# Shaping a nanobody's interface with RelE

The target is the bacterial addiction module toxin RelE: MSFSVIPSDKFKKEAKRLSKKYASLKEELTELNNTLSNTPETGTPLGSDTYKIRLAIKSKGKGKRGGGRVITYVMKANKEVYLLTIYDKSEFENIDDRSLKNIIQSLNLED

The starting binder is a 122-residue nanobody: QWQLVESGGGLVQAGGSLRLSCTASGFTVDDYAMGWYRQTAGNEREWVAFIRIFGIEQYADSVKGRFTISRDNAKNTVYLQMNSLKPEDTAVYYCAASRAWDILSPGVKLYWGQGTPVTVSS

In silico complex, binder last:
Amino acid sequence: MSFSVIPSDKFKKEAKRLSKKYASLKEELTELNNTLSNTPETGTPLGSDTYKIRLAIKSKGKGKRGGGRVITYVMKANKEVYLLTIYDKSEFENIDDRSLKNIIQSLNLED
Amino acid sequence: QWQLVESGGGLVQAGGSLRLSCTASGFTVDDYAMGWYRQTAGNEREWVAFIRIFGIEQYADSVKGRFTISRDNAKNTVYLQMNSLKPEDTAVYYCAASRAWDILSPGVKLYWGQGTPVTVSS
């Protein structure tokens, strides 16, 4: 069963910023899209159908422990996975619940 | 609202070249997955090429090495350069856009242009 993977506006902005810093990131995100399309509940559950995925960034050289983080929101009824945001772990440790709720509320789910 | 307008179709001899253009309004082509499809009479639209938001390109096997998709962000336009054309490339060519990362995922919503006809004569 295949899910559509849809980047939020926040994700697109942050992914473009990080892709300028890390040349390999475009390839890693392509691989993640393939994974999520087939396995939408990848990563560590954060509650409320959200997940945190550790993303190894080859050009960063730290493996998954020192790499990026992607936050997802899974809508099983629609067969959609939203990419809510991406961040470099070195920039901050965690994203807070209020920020996640704001991103989810900003999604245009009717289109 | 989102609009896609194709141009550049026409009649060309086999072995020739043609460049299709797709100009978008209402959104920026760099922010979405963009692609080209084609349709012959009585058949479903078939995927030809697409380019992701980071410029990663993908092509159908039938056109690899002959067709090139590209993006000009300054003109908000996507191109399909078609070289070494064959009569079987005759079709109406459609530009498409998606909010999804991968335009080829099942169930993906696609926004379409009106199409531009291409005829390749033998």

The site spans a RelE strand carrying S4 to P7 and a helical face carrying F11, K12, K16, K26, L29 and N33. The nanobody's CDR3 loop lies along the strand, while CDR1 and CDR2 meet the helices. Numbering is sequential along each chain, not by an antibody scheme.

Every structure and effect on binding here comes from computation, not experiment. Each variant is made from the running best and compared with it.

## CDR3 beside the strand

The first swap, A100→G, changes a binder alanine that grazes target V5, I6 and P7. The model suggests that it leaves affinity lower than before. No reliable pose emerges, but glycine may make the loop too flexible.

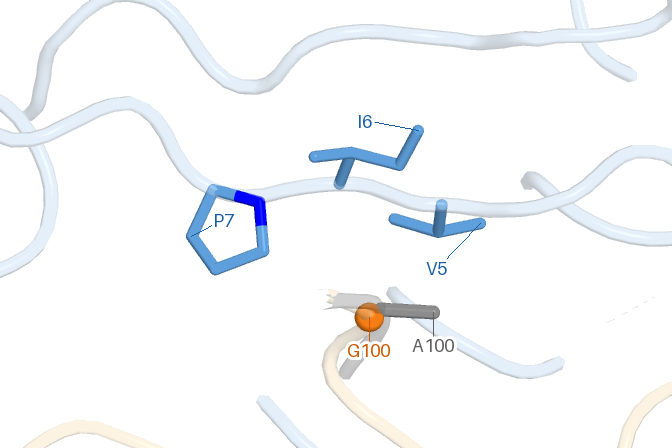
A100→G near target V5, I6 and P7, with the old side chain gray, the new one orange and target residues blue. Each close-up shows one of several predicted models, with close polar atoms joined by dashes; the text goes by what most predictions agree on, which may be fewer bonds.

R99→G removes a binder arginine that lightly touches target I6, P7, N108 and D111. After this swap, the binder is expected to bind more loosely. Its placement is uncertain, though it may miss a positive charge near RelE's acidic tail.

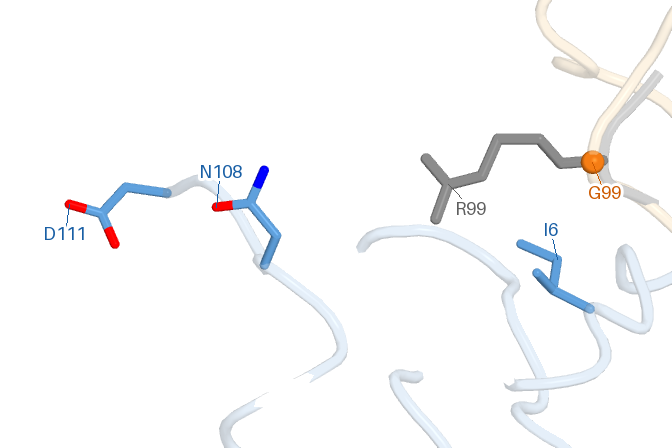
R99→G near target I6, N108 and D111.

## CDR2 and CDR1 at the helices

F54→Y adds a hydroxyl to a binder ring that rests against target A15, K16 and K26, at a position that also has a backbone hydrogen bond to K26. There is reason to expect weaker binding. The complex is not confidently placed, but the hydroxyl may be costly to bury.

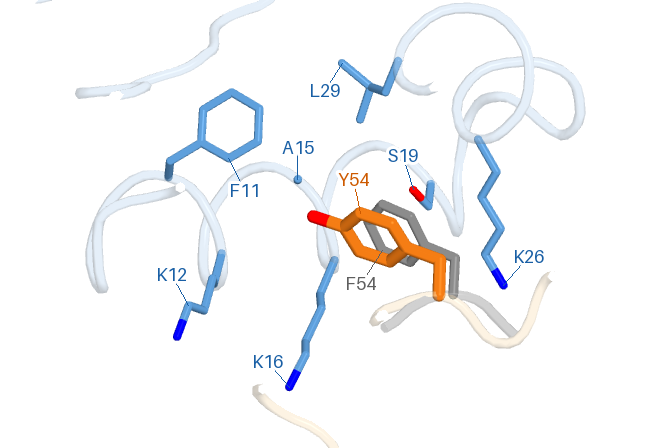
F54→Y among target F11, A15, K16, K26 and L29.

The next variant pairs D30→N with Y32→W. Binder D30 forms a salt bridge with target K16, and binder Y32 brushes target K12. The pair is predicted to make binding weaker. No dependable pose results, and either the lost charge or the larger ring could be responsible.

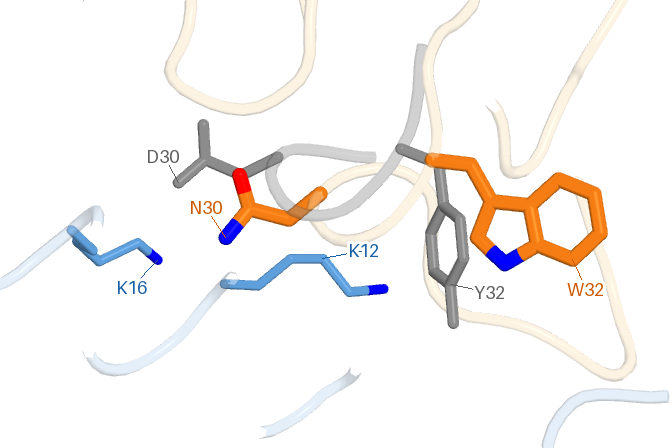
D30→N and Y32→W near target K12 and K16.

## Where strand and helices meet

R99→L and D102→S remove two binder charges, one beside RelE's strand and tail, the other just reaching target N33. The predicted effect is strongly affinity-reducing. The new contacts are unresolved. Both charges may help orient CDR3, but their shares cannot be separated.

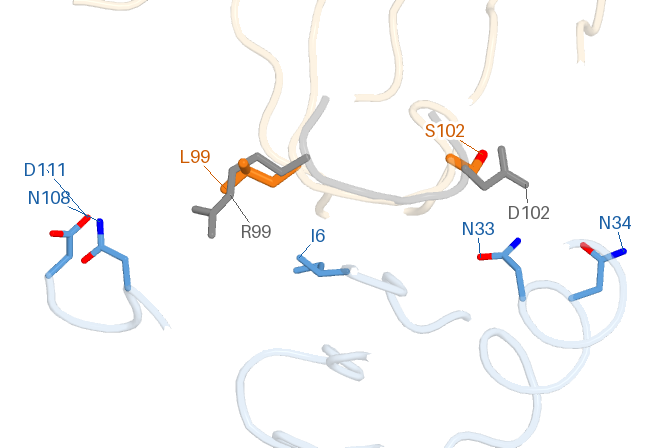
R99→L and D102→S near target I6, N33, N108 and D111.

F54→S with R99→L replaces the binder's ring against target A15, K16 and K26, along with its arginine near the tail. The model suggests that affinity ends up far lower. It offers no trustworthy pose. Lost hydrophobic packing is a plausible cause, as is the missing charge.

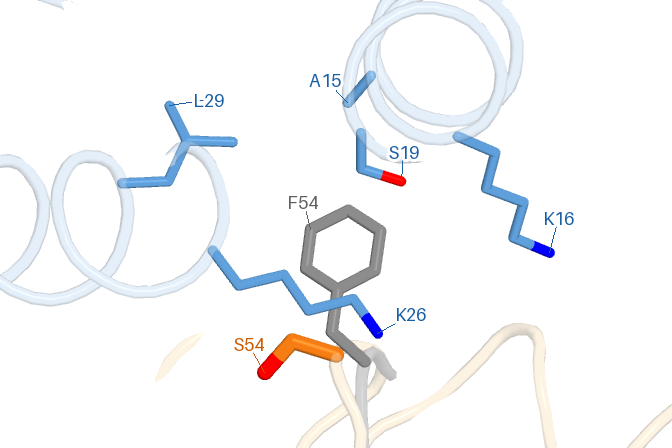
F54→S, laid onto the earlier design's pose, near target A15, K16, K26 and L29.

D102→H alone changes the binder aspartate that skims target N33. After it, the binder likely binds much more loosely, by this prediction. The pose is unsettled, and so faint an original contact does not explain so large a loss.

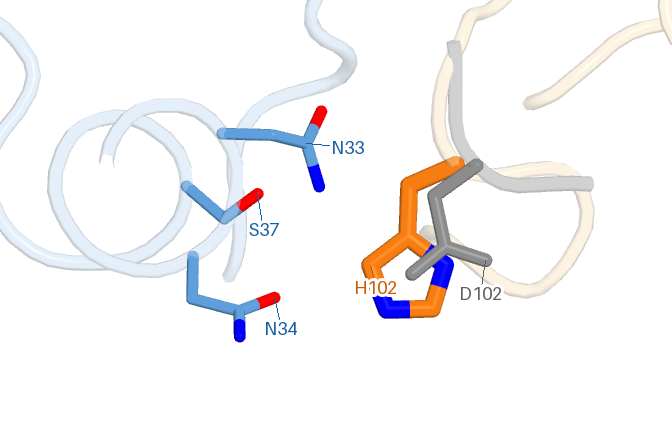
D102→H near target N33, N34 and S37.

W101→V comes with G107→S. Binder W101 makes a backbone-to-backbone hydrogen bond with target V5 and lies against V5, P7, F11, L29 and N33, while binder G107 hardly meets target S4. There is reason to expect that the pair makes binding stronger, and this variant replaces the start as the running best.

V101 keeps the backbone bond and the packing with target V5, P7 and N33. S107 forms backbone and side-chain hydrogen bonds with target S4, and binder F54 trades target K16 for F11. Valine may favor the extended backbone needed beside a strand, and serine may secure the loop, but neither swap is tested alone.

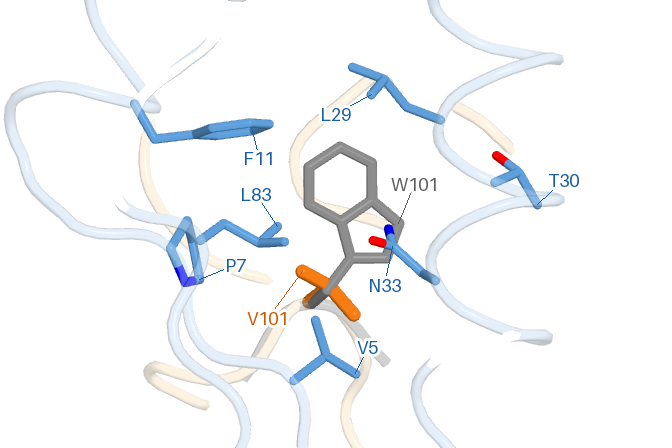
W101→V among target V5, P7, F11, L29 and N33.

## The flanks of the site

I56→R and K109→Y alter a binder isoleucine resting on target K26 and a binder lysine grazing target D111. Together they are predicted to make binding much weaker. No clear pose emerges. Added positive charge near target K26, or less of it near the acidic tail, could be unfavorable.

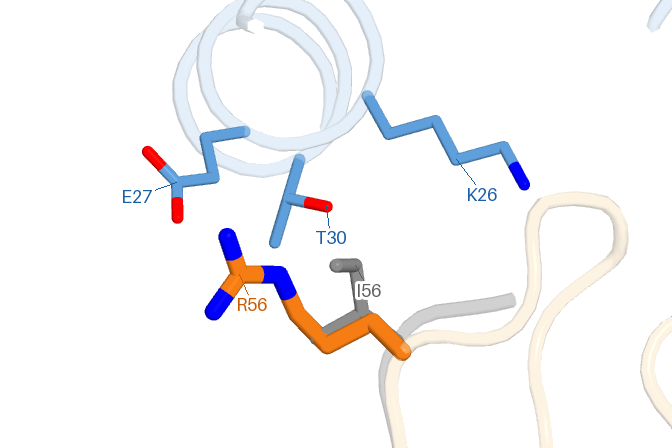
I56→R, laid onto the earlier design's pose, near target K26, E27 and T30.

F54→Y returns, this time with R99→S. Binder F54 now contacts target F11, A15, K26 and L29, while binder R99 brushes target I6, P7, N108 and E110. The computed effect is strongly affinity-reducing. The geometry is uncertain, but the result fits the earlier losses from single swaps at both positions.

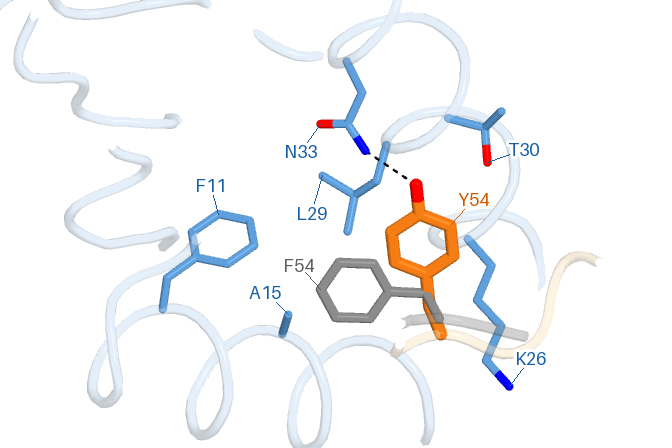
F54→Y among target F11, A15, K26 and L29.

D30→I puts a hydrocarbon side chain where the binder has a salt bridge to target K16. The model suggests that this leaves affinity lower. I30 finds no lasting contact and the pose shifts, probably because isoleucine cannot pair with the lysine's charge.

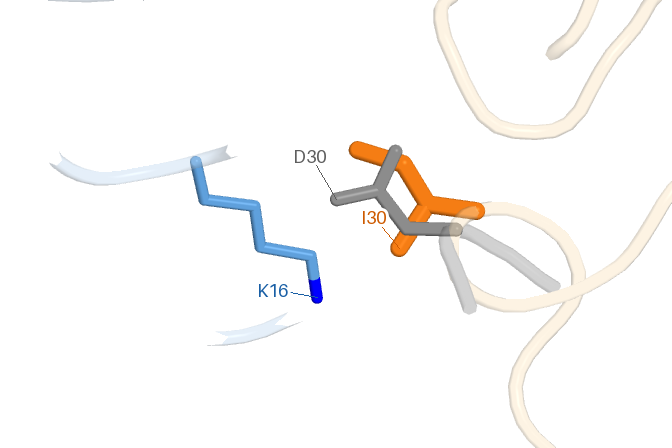
D30→I near target K16.

I56→G and E57→I change adjacent CDR2 residues. Binder I56 leans on target K26, and binder E57 has no stable partner on RelE. After these swaps, the binder is expected to bind tighter, and both join the running best.

G56 only grazes target T30, I57 remains without a steady contact, and binder F54 loses its packing and hydrogen bond with target K26. These contacts do not explain the gain. Glycine may let the loop turn with less strain.

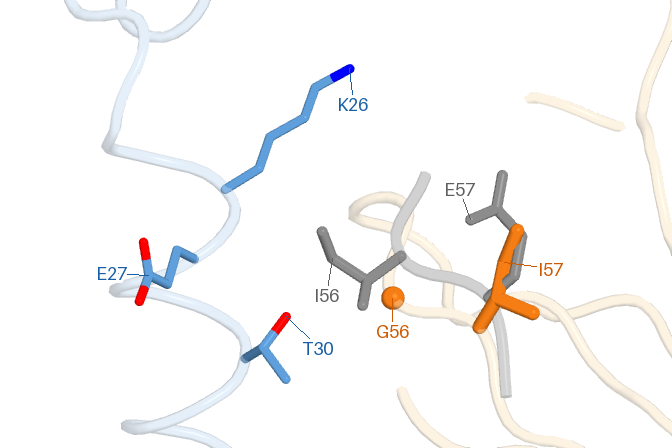
I56→G and E57→I near target K26, E27 and T30.

Y32→R with S105→G changes a binder tyrosine at the edge of target K12 and a binder serine set against target S4. There is reason to expect much weaker binding. The binder cannot be placed reliably. Arginine might repel the lysine, or glycine might loosen CDR3.

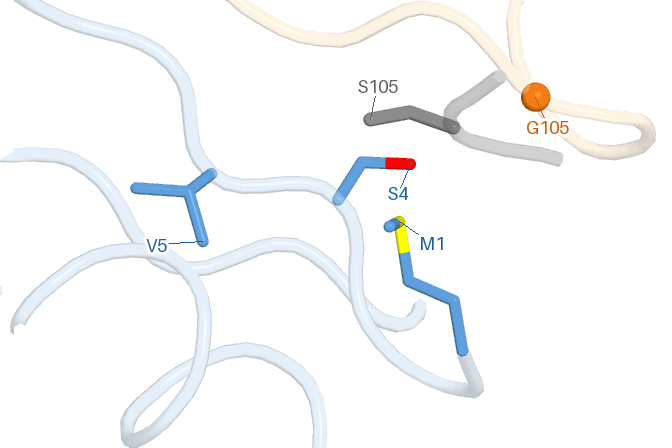
S105→G, laid onto the earlier design's pose, near target M1, S4 and V5.

## Around target T30 and N33

G56→I restores isoleucine where the binder's glycine skims target T30, keeping binder I57. It is predicted to make binding much weaker. Isoleucine touches T30 just as lightly, which suggests an effect on loop shape. This single swap shows that the model prefers glycine here, at least beside I57.

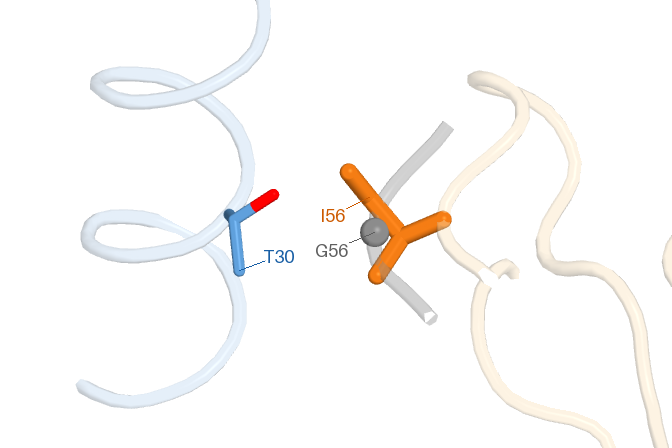
G56→I near target T30.

D102→E lengthens a binder side chain that brushes target M1 and N33. The predicted effect is affinity-reducing. E102 holds no steady contact, although binder D31 gains packing against target K12. Since the charge is preserved, aspartate's compact shape probably matters, which also fits the loss with histidine.

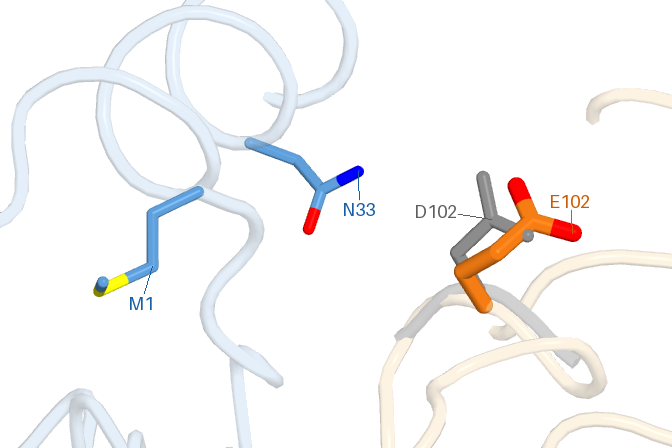
D102→E near target M1 and N33.

R52→D reverses the charge of a CDR2 residue that just reaches target T30. The model suggests that this leaves affinity higher than before, and the swap is kept.

D52 sits against T30 and hydrogen-bonds to it. Binder F54 regains packing with target K26, while binder D102 and S107 gain hydrogen bonds to target N33 and E80, respectively. In exchange, binder D30 loses its salt bridge to target K16, and binder V101 its packing with target P7. A short acid may settle against this lysine-rich face more easily than a long, positive arginine.

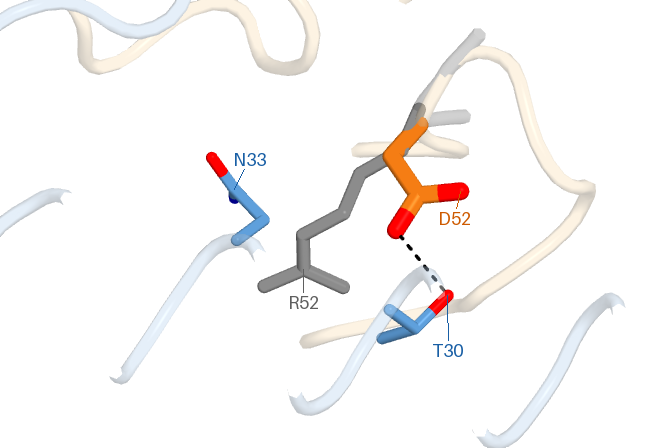
R52→D near target T30 and N33.

## The whole interface

The overall best carries R52→D, I56→G, E57→I, W101→V and G107→S: QWQLVESGGGLVQAGGSLRLSCTASGFTVDDYAMGWYRQTAGNEREWVAFIDIFGGIQYADSVKGRFTISRDNAKNTVYLQMNSLKPEDTAVYYCAASRAVDILSPSVKLYWGQGTPVTVSS

It is predicted to bind far better than the start, and its interface is modelled with confidence.

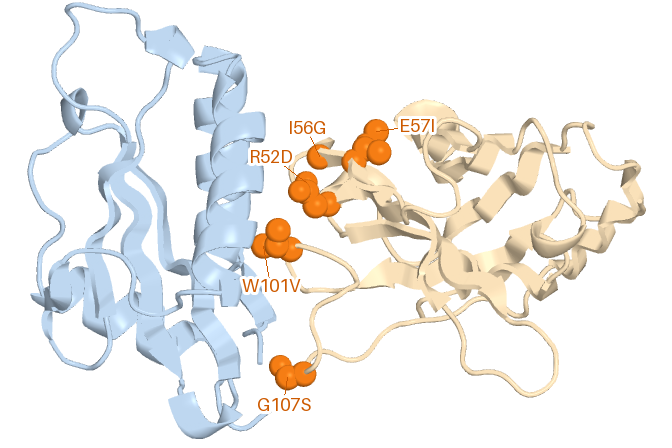
The final complex, with RelE pale blue, the binder pale orange and side chains that differ from the start as orange spheres.

Along RelE's strand, the predictions favor backbone pairing and compact side chains. Binder V101 bonds to the backbone of target V5, binder S105 and P106 cover target S4, and binder V108 meets target I6. The small, polar binder S107 bonds to target S4 and E80. V101 and S107 are supported only as a pair.

At the helices, they favor short acids around a hydrophobic center. Binder D31 pairs with target K16, D52 with target T30, and D102 with target N33. Binder I53 lies against target P7 and K12, and binder F54 against target F11, K26 and L29, with glycine preferred nearby at binder position 56.

The predictions argue against a hydroxyl on binder F54, larger residues at 102, glycine at 99 or 100, and isoleucine at 56. Isoleucine at 30 also fares worse, though it is tested only while D30 still holds its salt bridge. Even a residue that scarcely meets RelE can be costly to change in these models.